User: I'm looking at a designed 87-residue minibinder against a bacterial HicA family toxin, the toxin half of a type II toxin-antitoxin system. The target's site has a single aromatic side chain, a tyrosine, in a crowd of lysines and arginines. Which residue is it, and what meets it?
Target: MKVREVIKLIKADGWYLDRTRGDHRQFKHATKPGLVTVSGKLSQDIPPGTLNSILKQAGLKGSDQS
Starting binder: SEEELERIGKEYAKLITDDLSEDEFYDLVGEMYQAFREYAGSDEETIRAVTRFIKSASPRRQRQAIEVADMLLTPSVFEEVLRRVRQ

Co-folded model of the target and the binder:
Amino acid sequence: MKVREVIKLIKADGWYLDRTRGDHRQFKHATKPGLVTVSGKLSQDIPPGTLNSILKQAGLKGSDQS
Amino acid sequence: SEEELERIGKEYAKLITDDLSEDEFYDLVGEMYQAFREYAGSDEETIRAVTRFIKSASPRRQRQAIEVADMLLTPSVFEEVLRRVRQ
């Protein structure tokens, strides 16, 4: 899954880019606490472990968590 | 400032050529928008810079540039950009 695809996924849940620090993007949500950090070029593939961490930060459930 | 955003836009215009792959275009436009946000003194400056870029692009490139804006701008800023592009 590419970085831009992960961003689209969390954007669909209501996360929006708040600030960028270097190549680290910090996303916020209007009603959820905390931050989701997504790094790398939009075209890069995300390793499965990193994807799992992003989904956990966003409070999204995957098959791995059920 | 407007001066910094103009400089950023000119630098990226040299890199954003007609023969870029789709992936290369997403990467460069994403970097440019993030730089616009970093150096803008207000949301209005970001809105103007992004809108100007999108309006100057070909129809295919406009769709991709709007997609990047949706990903990387706040909802209120993106809505205003989209409204101005569609005027």

Expert: It is target Y16, on a strand, and binder P75 rests against it. Around it, target K2, R4, K8, K11, R21, R25 and K41 make the surface strongly basic. Binder helices 2 and 4 cover most of it, with acids at D23, D27, E67 and D70. No measured affinities support anything said here: structures and outcomes alike are computed, and whether any of these designs binds is unknown. The starting binder is the first reference, and a mutant replaces it only if predicted to be better.

User: Take D27E with E67R. What do those positions do first?

Expert: Binder D27, on helix 2, lies against target K41 and S43 and hydrogen-bonds to S43 and to the backbone of L42 and S43. Binder E67, on helix 4, forms a salt bridge with target K8. The double mutant is predicted to be strongly damaging. Its placement is too uncertain to read new contacts. One likely factor is charge, since E67R puts a positive side chain where an acid faced a lysine, but the two mutations can't be separated.

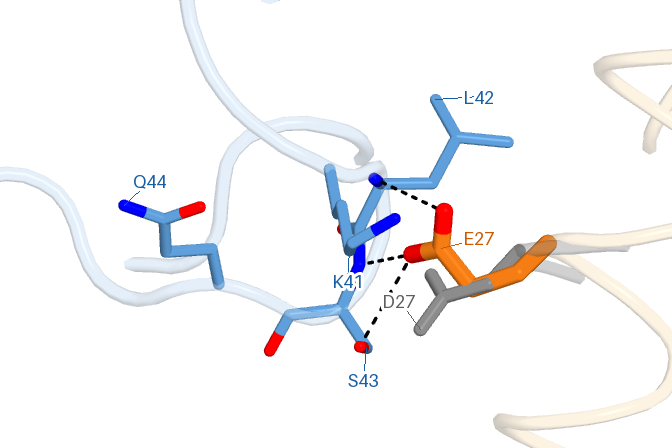
Close-up of D27E near target K41, L42, S43 and Q44, with the old side chain in gray, the new one in orange and the target's residues in blue. These views use one predicted model apiece and draw its polar contacts as dashes; only those that persist from model to model count as bonds in the text.

User: And D23E with E67I?

Expert: Binder D23, on helix 2, bridges target K2 and R4 and touches S43; E67 holds K8 as before. This mutant is predicted to destabilize the complex. E23 keeps the salt bridge with R4 but only leans on K2, I67 reaches nothing on the target, and binder V68 loses its contact with target L42. Isoleucine has no charge to offer K8, which probably contributes.

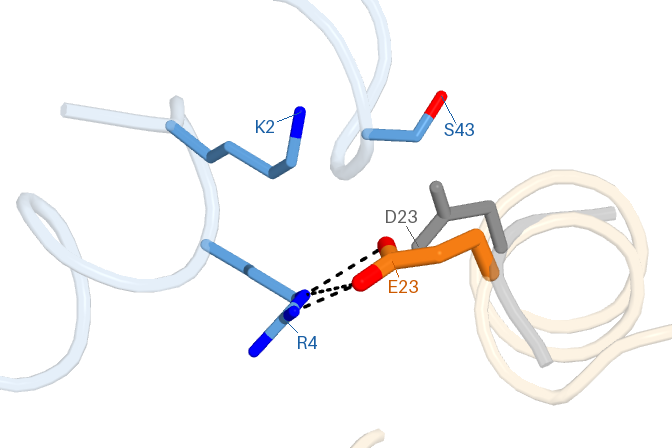
Close-up of D23E beside target K2, R4 and S43.

User: What about D27F together with T74F?

Expert: D27 has the polar contacts with K41, L42 and S43 already described, while binder T74, in the loop after helix 4, only grazes target L17. The prediction is strongly damaging, again without a trustworthy pose. Phenylalanine can't replace the charge or hydrogen bonds of D27, a plausible reason, though T74F may share the blame.

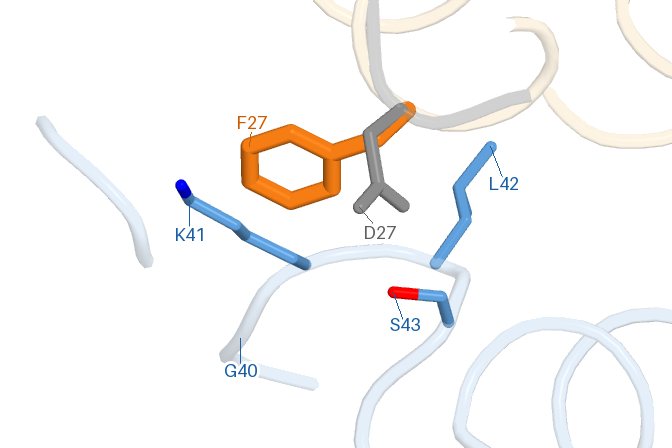
Close-up of D27F laid onto the earlier design's pose, with target G40, K41, L42 and S43.

User: Next, M71D with P75V. An acid among all those lysines sounds reasonable on paper.

Expert: Binder M71, on helix 4, sits against target R4, I7 and K8, and P75, at helix 5, covers Y16. The mutant is predicted to be damaging. D71 does gain salt bridges with R4 and K8, plus a hydrogen bond from its own backbone to K11. But V75 leaves Y16, and nearby contacts go too: D23 with R4, Y26 with L42, E67 with K8. The new charges perhaps compete with acids already in place, and the greasy contact with I7 is gone.

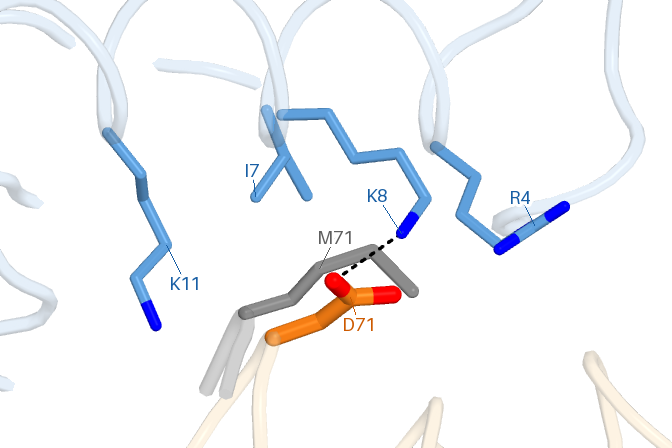
Close-up of M71D among target R4, I7, K8 and K11.

User: Now a single mutation, D23W.

Expert: It replaces the acid that bridges K2 and R4 with a large, neutral aromatic. Alone, it is predicted to destabilize the complex severely, and no reliable pose emerges. The loss of negative charge beside two basic residues, along with the added bulk, is the likely cause.

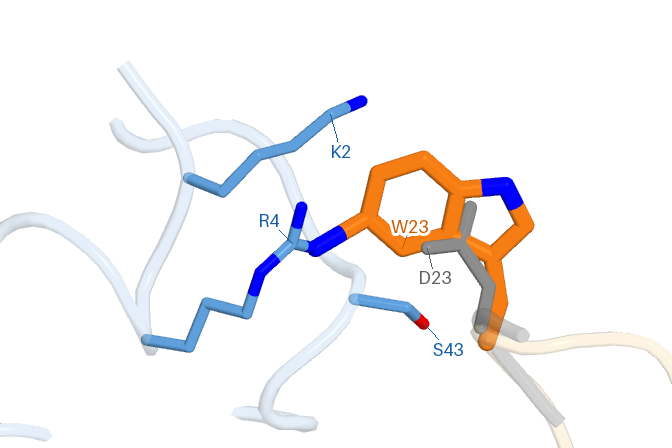
Close-up of D23W near target K2, R4 and S43.

User: E4I, then. Where is that?

Expert: On binder helix 1, where E4 touches nothing on the target. The mutation is predicted to be advantageous, so the E4I mutant becomes the reference. I4 doesn't reach the target either, so the contacts leave the gain unexplained; any benefit would have to be indirect.

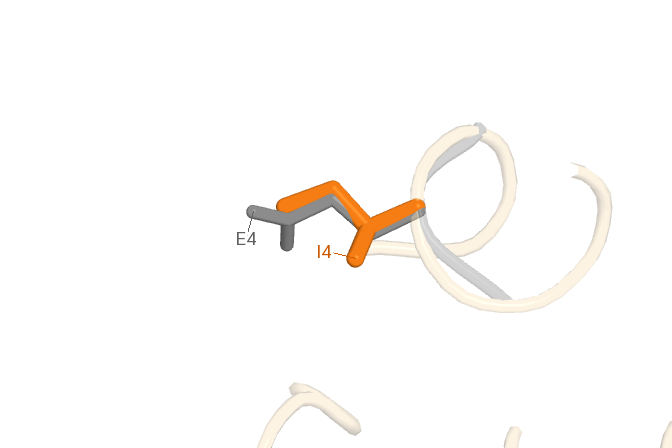
Close-up of E4I on binder helix 1, with no target residue close enough to be drawn.

User: On that new reference, try D23S with R37I.

Expert: In this reference, D23 bridges R4 and touches S43, while binder R37, on helix 2, hydrogen-bonds through its side chain to the backbone of target L17 and D18. The double mutant is predicted to be damaging. S23 only brushes R4 and S43, and I37 contacts nothing. Binder E31 picks up a salt bridge with K41, and L72 shifts from L17 to R25 and L42. Those gains apparently don't make up for the lost charge and polarity.

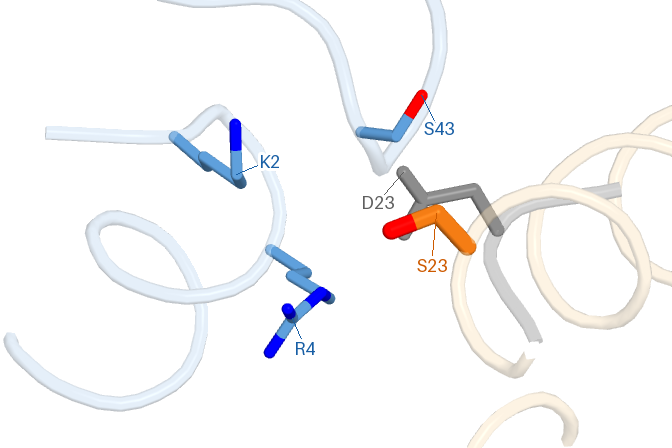
Close-up of D23S near target K2, R4 and S43.

User: D70P with L72F?

Expert: Both are on helix 4. D70 pairs with target K11 through a salt bridge and a backbone hydrogen bond; L72 covers L17. The mutant is predicted to be damaging. P70 merely rests on K11, and F72 moves to R25 and L42. Binder R37 trades its bonds to the L17 and D18 backbone for one to T20, and E67 bridges R4 as D23 lets go of it. Losing the acid opposite K11 is a likely factor, but L72F isn't cleared.

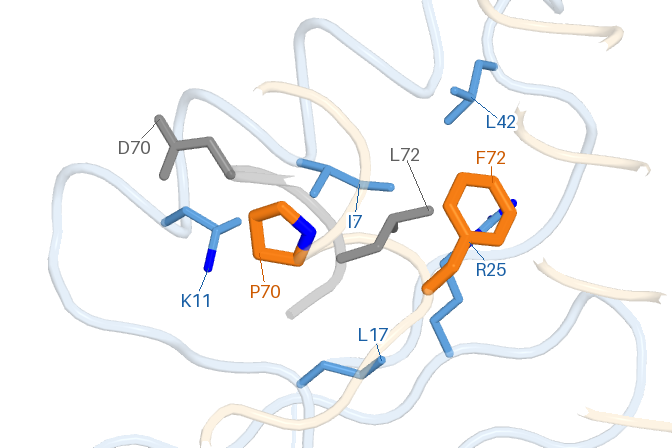
Close-up of L72F and D70P with target I7, K11, L17, R25 and L42.

User: Then Y26Q with Q34T, both on helix 2.

Expert: Y26 lies over target R4 and L42, and Q34 hydrogen-bonds to R25 and rests on it. Predicted outcome: damaging. Q26 keeps only faint contact with R4 and L42, while T34 turns to T20. L72 now touches R25, but the pair has given up an aromatic surface and a longer polar side chain, which may explain the result.

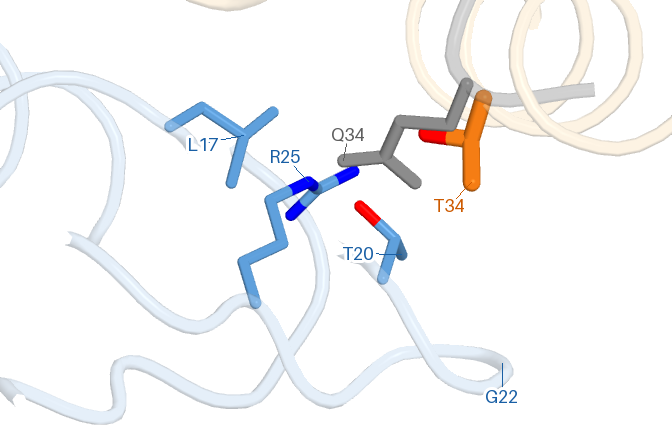
Close-up of Q34T with target L17, T20, G22 and R25.

User: Y26H with T74Y keeps a ring at 26 and adds one at 74.

Expert: Y26 covers R4 and L42, and T74 in this reference rests on Y16. The mutant is predicted to be tolerated, about level with the reference, which therefore stays. H26 holds the same two residues. Y74 stays on Y16 and adds a side-chain hydrogen bond to the backbone of D18. Both new side chains are aromatic and can be polar, which fits the preserved contacts.

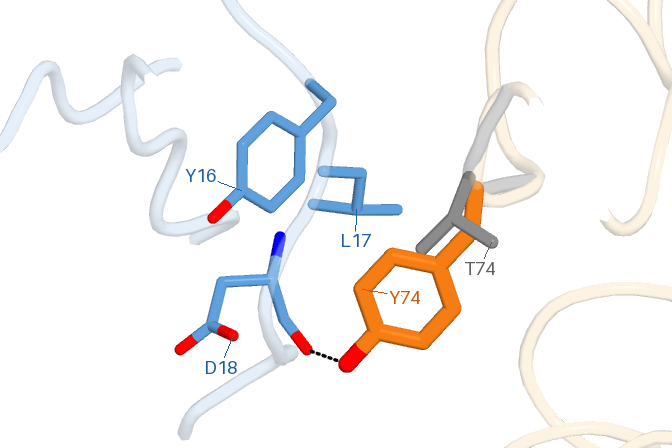
Close-up of T74Y beside target Y16, L17 and D18.

User: What about D23R with L73F?

Expert: D23 bridges R4 and touches S43; binder L73, in the loop after helix 4, just reaches K11. The mutant is predicted to be strongly damaging. R23 keeps only S43, and although F73 gains a backbone hydrogen bond to K11, D70 loses its salt bridge there and P75 comes off Y16. Positive charge facing R4 and K2 is a probable cause, with L73F's share unknown.

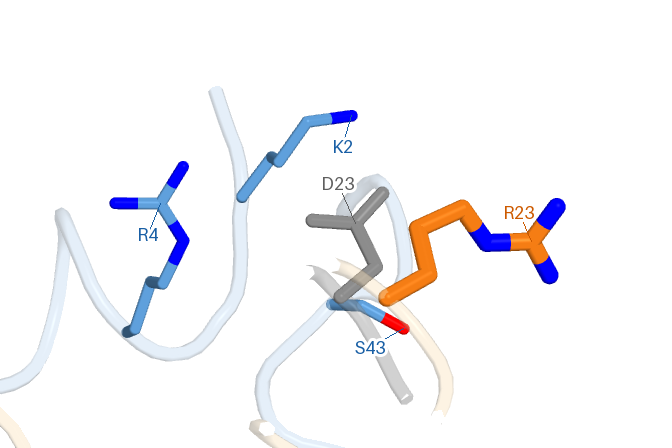
Close-up of D23R near target K2, R4 and S43.

User: E67R again, now with T74H.

Expert: E67 bridges K8, and T74 rests on Y16. Here too the complex is predicted to be strongly destabilized. R67 finds no partner, while H74 stays on Y16 and Q34 touches T20. Like charges at R67 and K8 would fit the result, although T74H hasn't been tested alone.

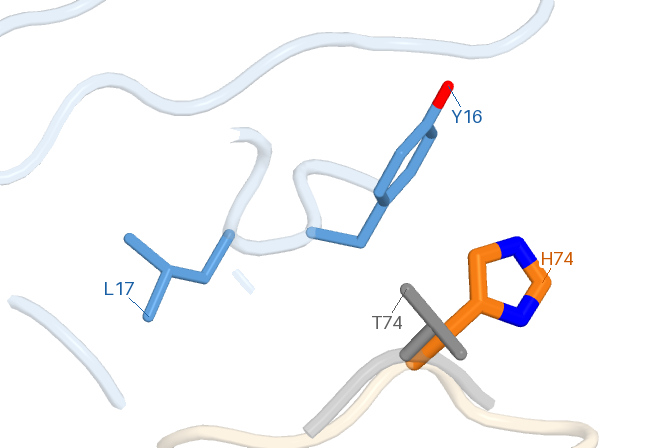
Close-up of T74H with target Y16 and L17.

User: R37I with D70Q?

Expert: R37 holds the backbone of L17 and D18, and D70 holds K11. Removing both charges is predicted to be strongly damaging. I37 skims L17 and Q70 skims K11; L73 makes a backbone hydrogen bond to K11, but P75 loses Y16. Both substitutes are uncharged, a likely weakness at each position, and the two effects can't be told apart.

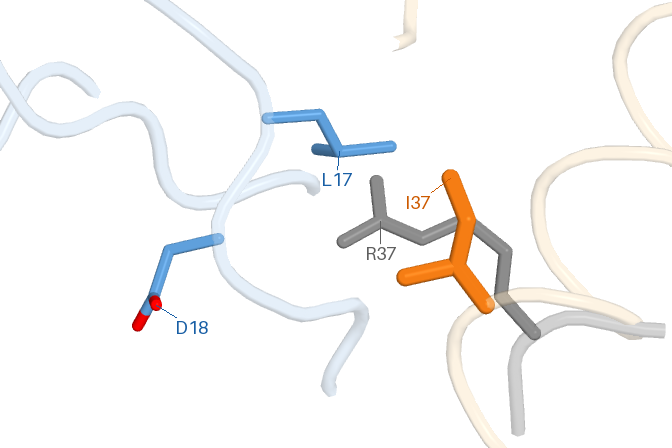
Close-up of R37I near target L17 and D18.

User: And Y26H with Q34R?

Expert: Y26 covers R4 and L42; Q34 bonds to R25. The mutant is predicted to be strongly damaging. H26 keeps both of its neighbors. R34 leans on target T20, G22 and D23, R37 loses its bonds to the L17 and D18 backbone, and L72 slides from L17 to R25 and L42. Another positive charge near R25 is a plausible problem, and Y26H was tolerated in different company, so suspicion leans toward Q34R without proof.

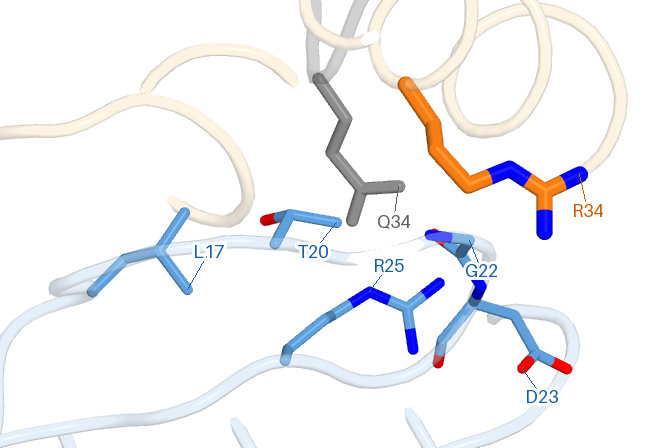
Close-up of Q34R with target L17, T20, G22, D23 and R25.

User: M71Q on its own?

Expert: M71 touches R4, I7 and K8. This single mutation is predicted to be strongly damaging. Q71 keeps R4 alone, and E67 loses K8 altogether. Glutamine is similar in length but polar, so the loss of a greasy side chain against I7 is the likely reason.

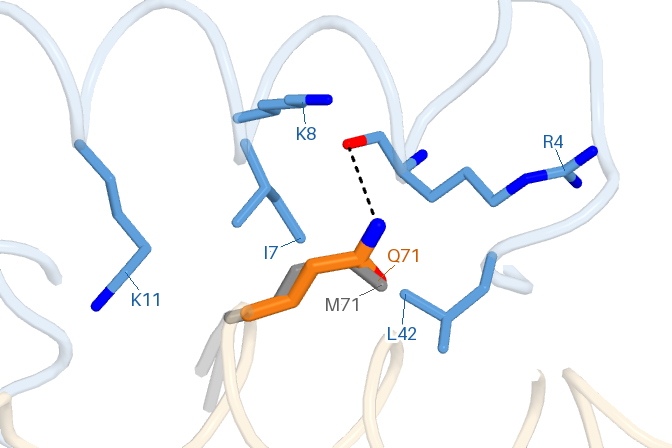
Close-up of M71Q with target R4, I7, K8, K11 and L42.

User: Y26F with G30A looks mild.

Expert: Y26 covers R4 and L42, and G30, also on helix 2, just meets L42. Even so, the mutant is predicted to be damaging. F26 keeps both contacts and A30 settles more firmly on L42, so the contacts don't explain the drop.

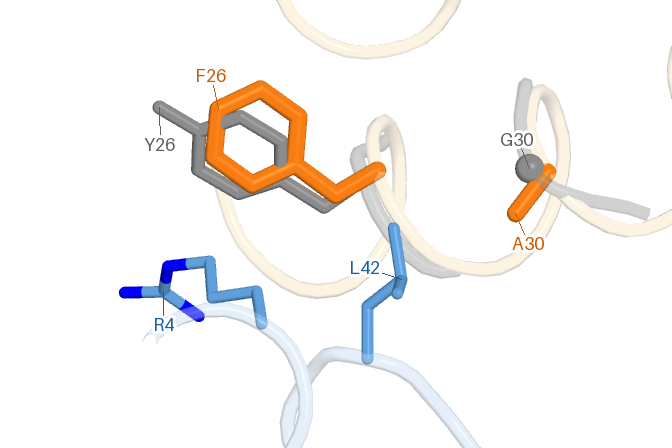
Close-up of Y26F and G30A with target R4 and L42.

User: L72E with T74I?

Expert: L72 covers L17, and T74 rests on Y16. The double mutant is predicted to be advantageous and becomes the reference, now carrying E4I, L72E and T74I. E72 forms a salt bridge with R25, and I74 takes over L17. E31 bridges K41, and Q34 gives up its bond to R25 to lie against target G22 and D23. R37 does lose its bonds to the L17 and D18 backbone. An acid for R25 and a greasy side chain for L17 make a sensible explanation, but the credit belongs to the pair.

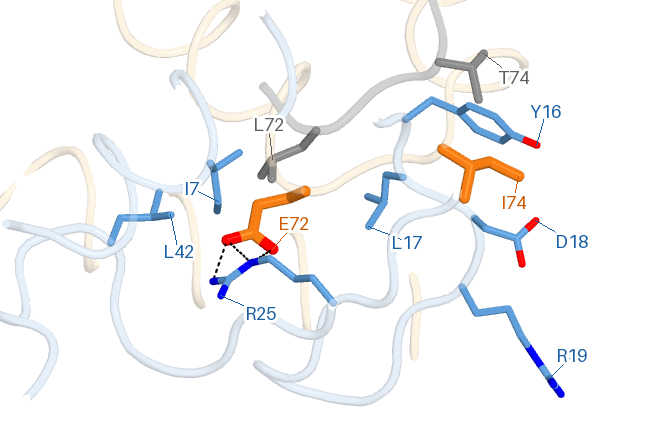
Close-up of L72E and T74I with target I7, Y16, L17, D18, R19, R25 and L42.

User: From there, D70R with L73D moves the acid along by three positions.

Expert: D70 pairs with K11, and L73 slightly touches L17. The mutant is predicted to be strongly damaging. D73 does bridge K11 and bond to the backbone of L17, but R70 hardly meets K11. R37 drops T20 and the G22 backbone, and Q34 leaves target D23. An arginine near K11 is the likely liability; the new acid doesn't appear to compensate.

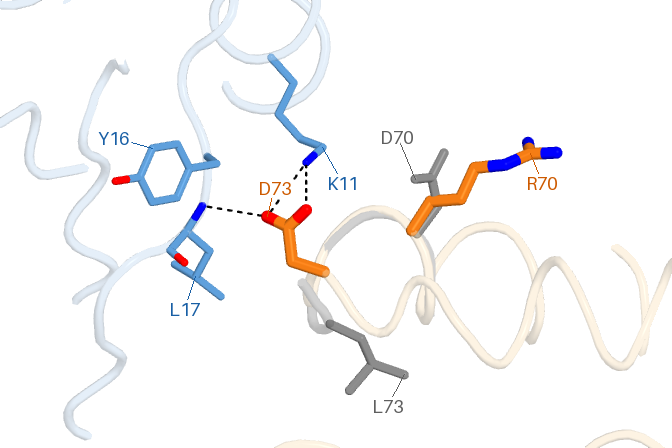
Close-up of L73D and D70R, with the old binder laid onto the new pose, near target K11, Y16 and L17.

User: And M71V, alone?

Expert: In this reference M71 touches R4, I7 and L42. The mutation is predicted to be damaging. V71 keeps I7 and L42 but not R4, while D23 loses its bridge to R4 and E67 its hold on K8. Valine is greasy but shorter, so reduced reach probably matters.

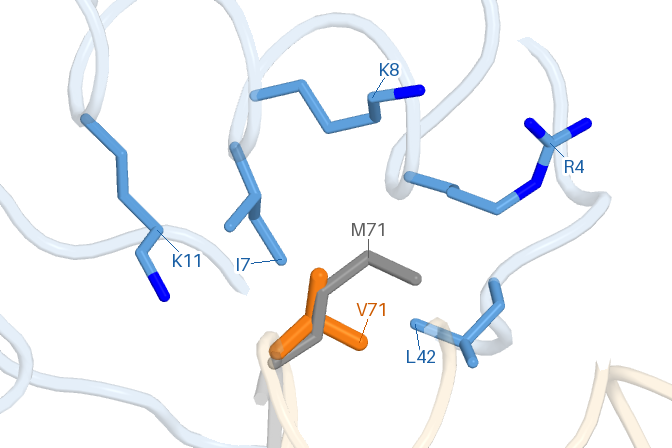
Close-up of M71V with target R4, I7, K8, K11 and L42.

User: Which design leads, then?

Expert: The mutant combining E4I, L72E and T74I, which is predicted to be a large improvement on the starting binder.
Final binder: SEEILERIGKEYAKLITDDLSEDEFYDLVGEMYQAFREYAGSDEETIRAVTRFIKSASPRRQRQAIEVADMELIPSVFEEVLRRVRQ

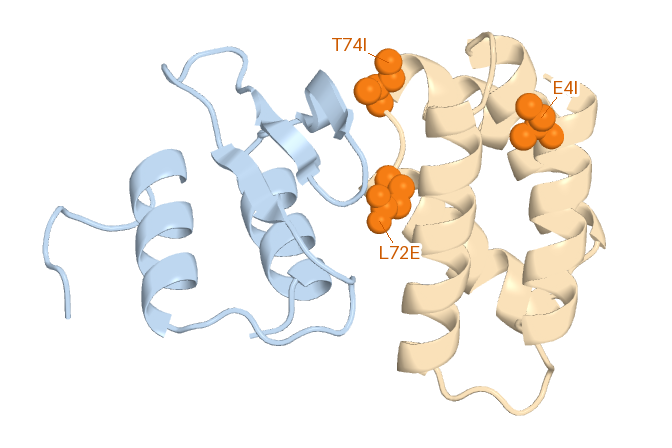
The whole final complex, target in pale blue and binder in pale orange, with the side chains that differ from the start as orange spheres.

User: So what does this target want from a binder?

Expert: The predictions favor acids placed against its basic patches. At 23, aspartate serves K2 and R4; tryptophan alone was strongly damaging, and glutamate, serine and arginine did badly in pairs. At 67 and 70, acids answer K8 and K11, and every replacement tried fared poorly, though always with a partner. D27 looks valuable beside K41 and S43, with the same caveat. E72 suits R25, and E31 can reach K41, though 31 was never varied.

Between those charges, position 71 wants a long, greasy side chain: valine and glutamine each failed alone in the predictions. An aromatic at 26 seems to suit R4 and L42, but Y26F came with a worse result, so a ring may not be enough. Polar Q34 and R37 look worth keeping on helix 2, on paired evidence. At 74, isoleucine did well alongside L72E, and tyrosine was tolerated alongside Y26H. P75 covers Y16, and its one replacement, also paired, did worse.

What to avoid, on these predictions, is positive charge facing the lysines and arginines, and trading away a working acid for a new one nearby. E4I adds a caution: a change that touches nothing on the target can still shift the prediction, for reasons the contacts don't show.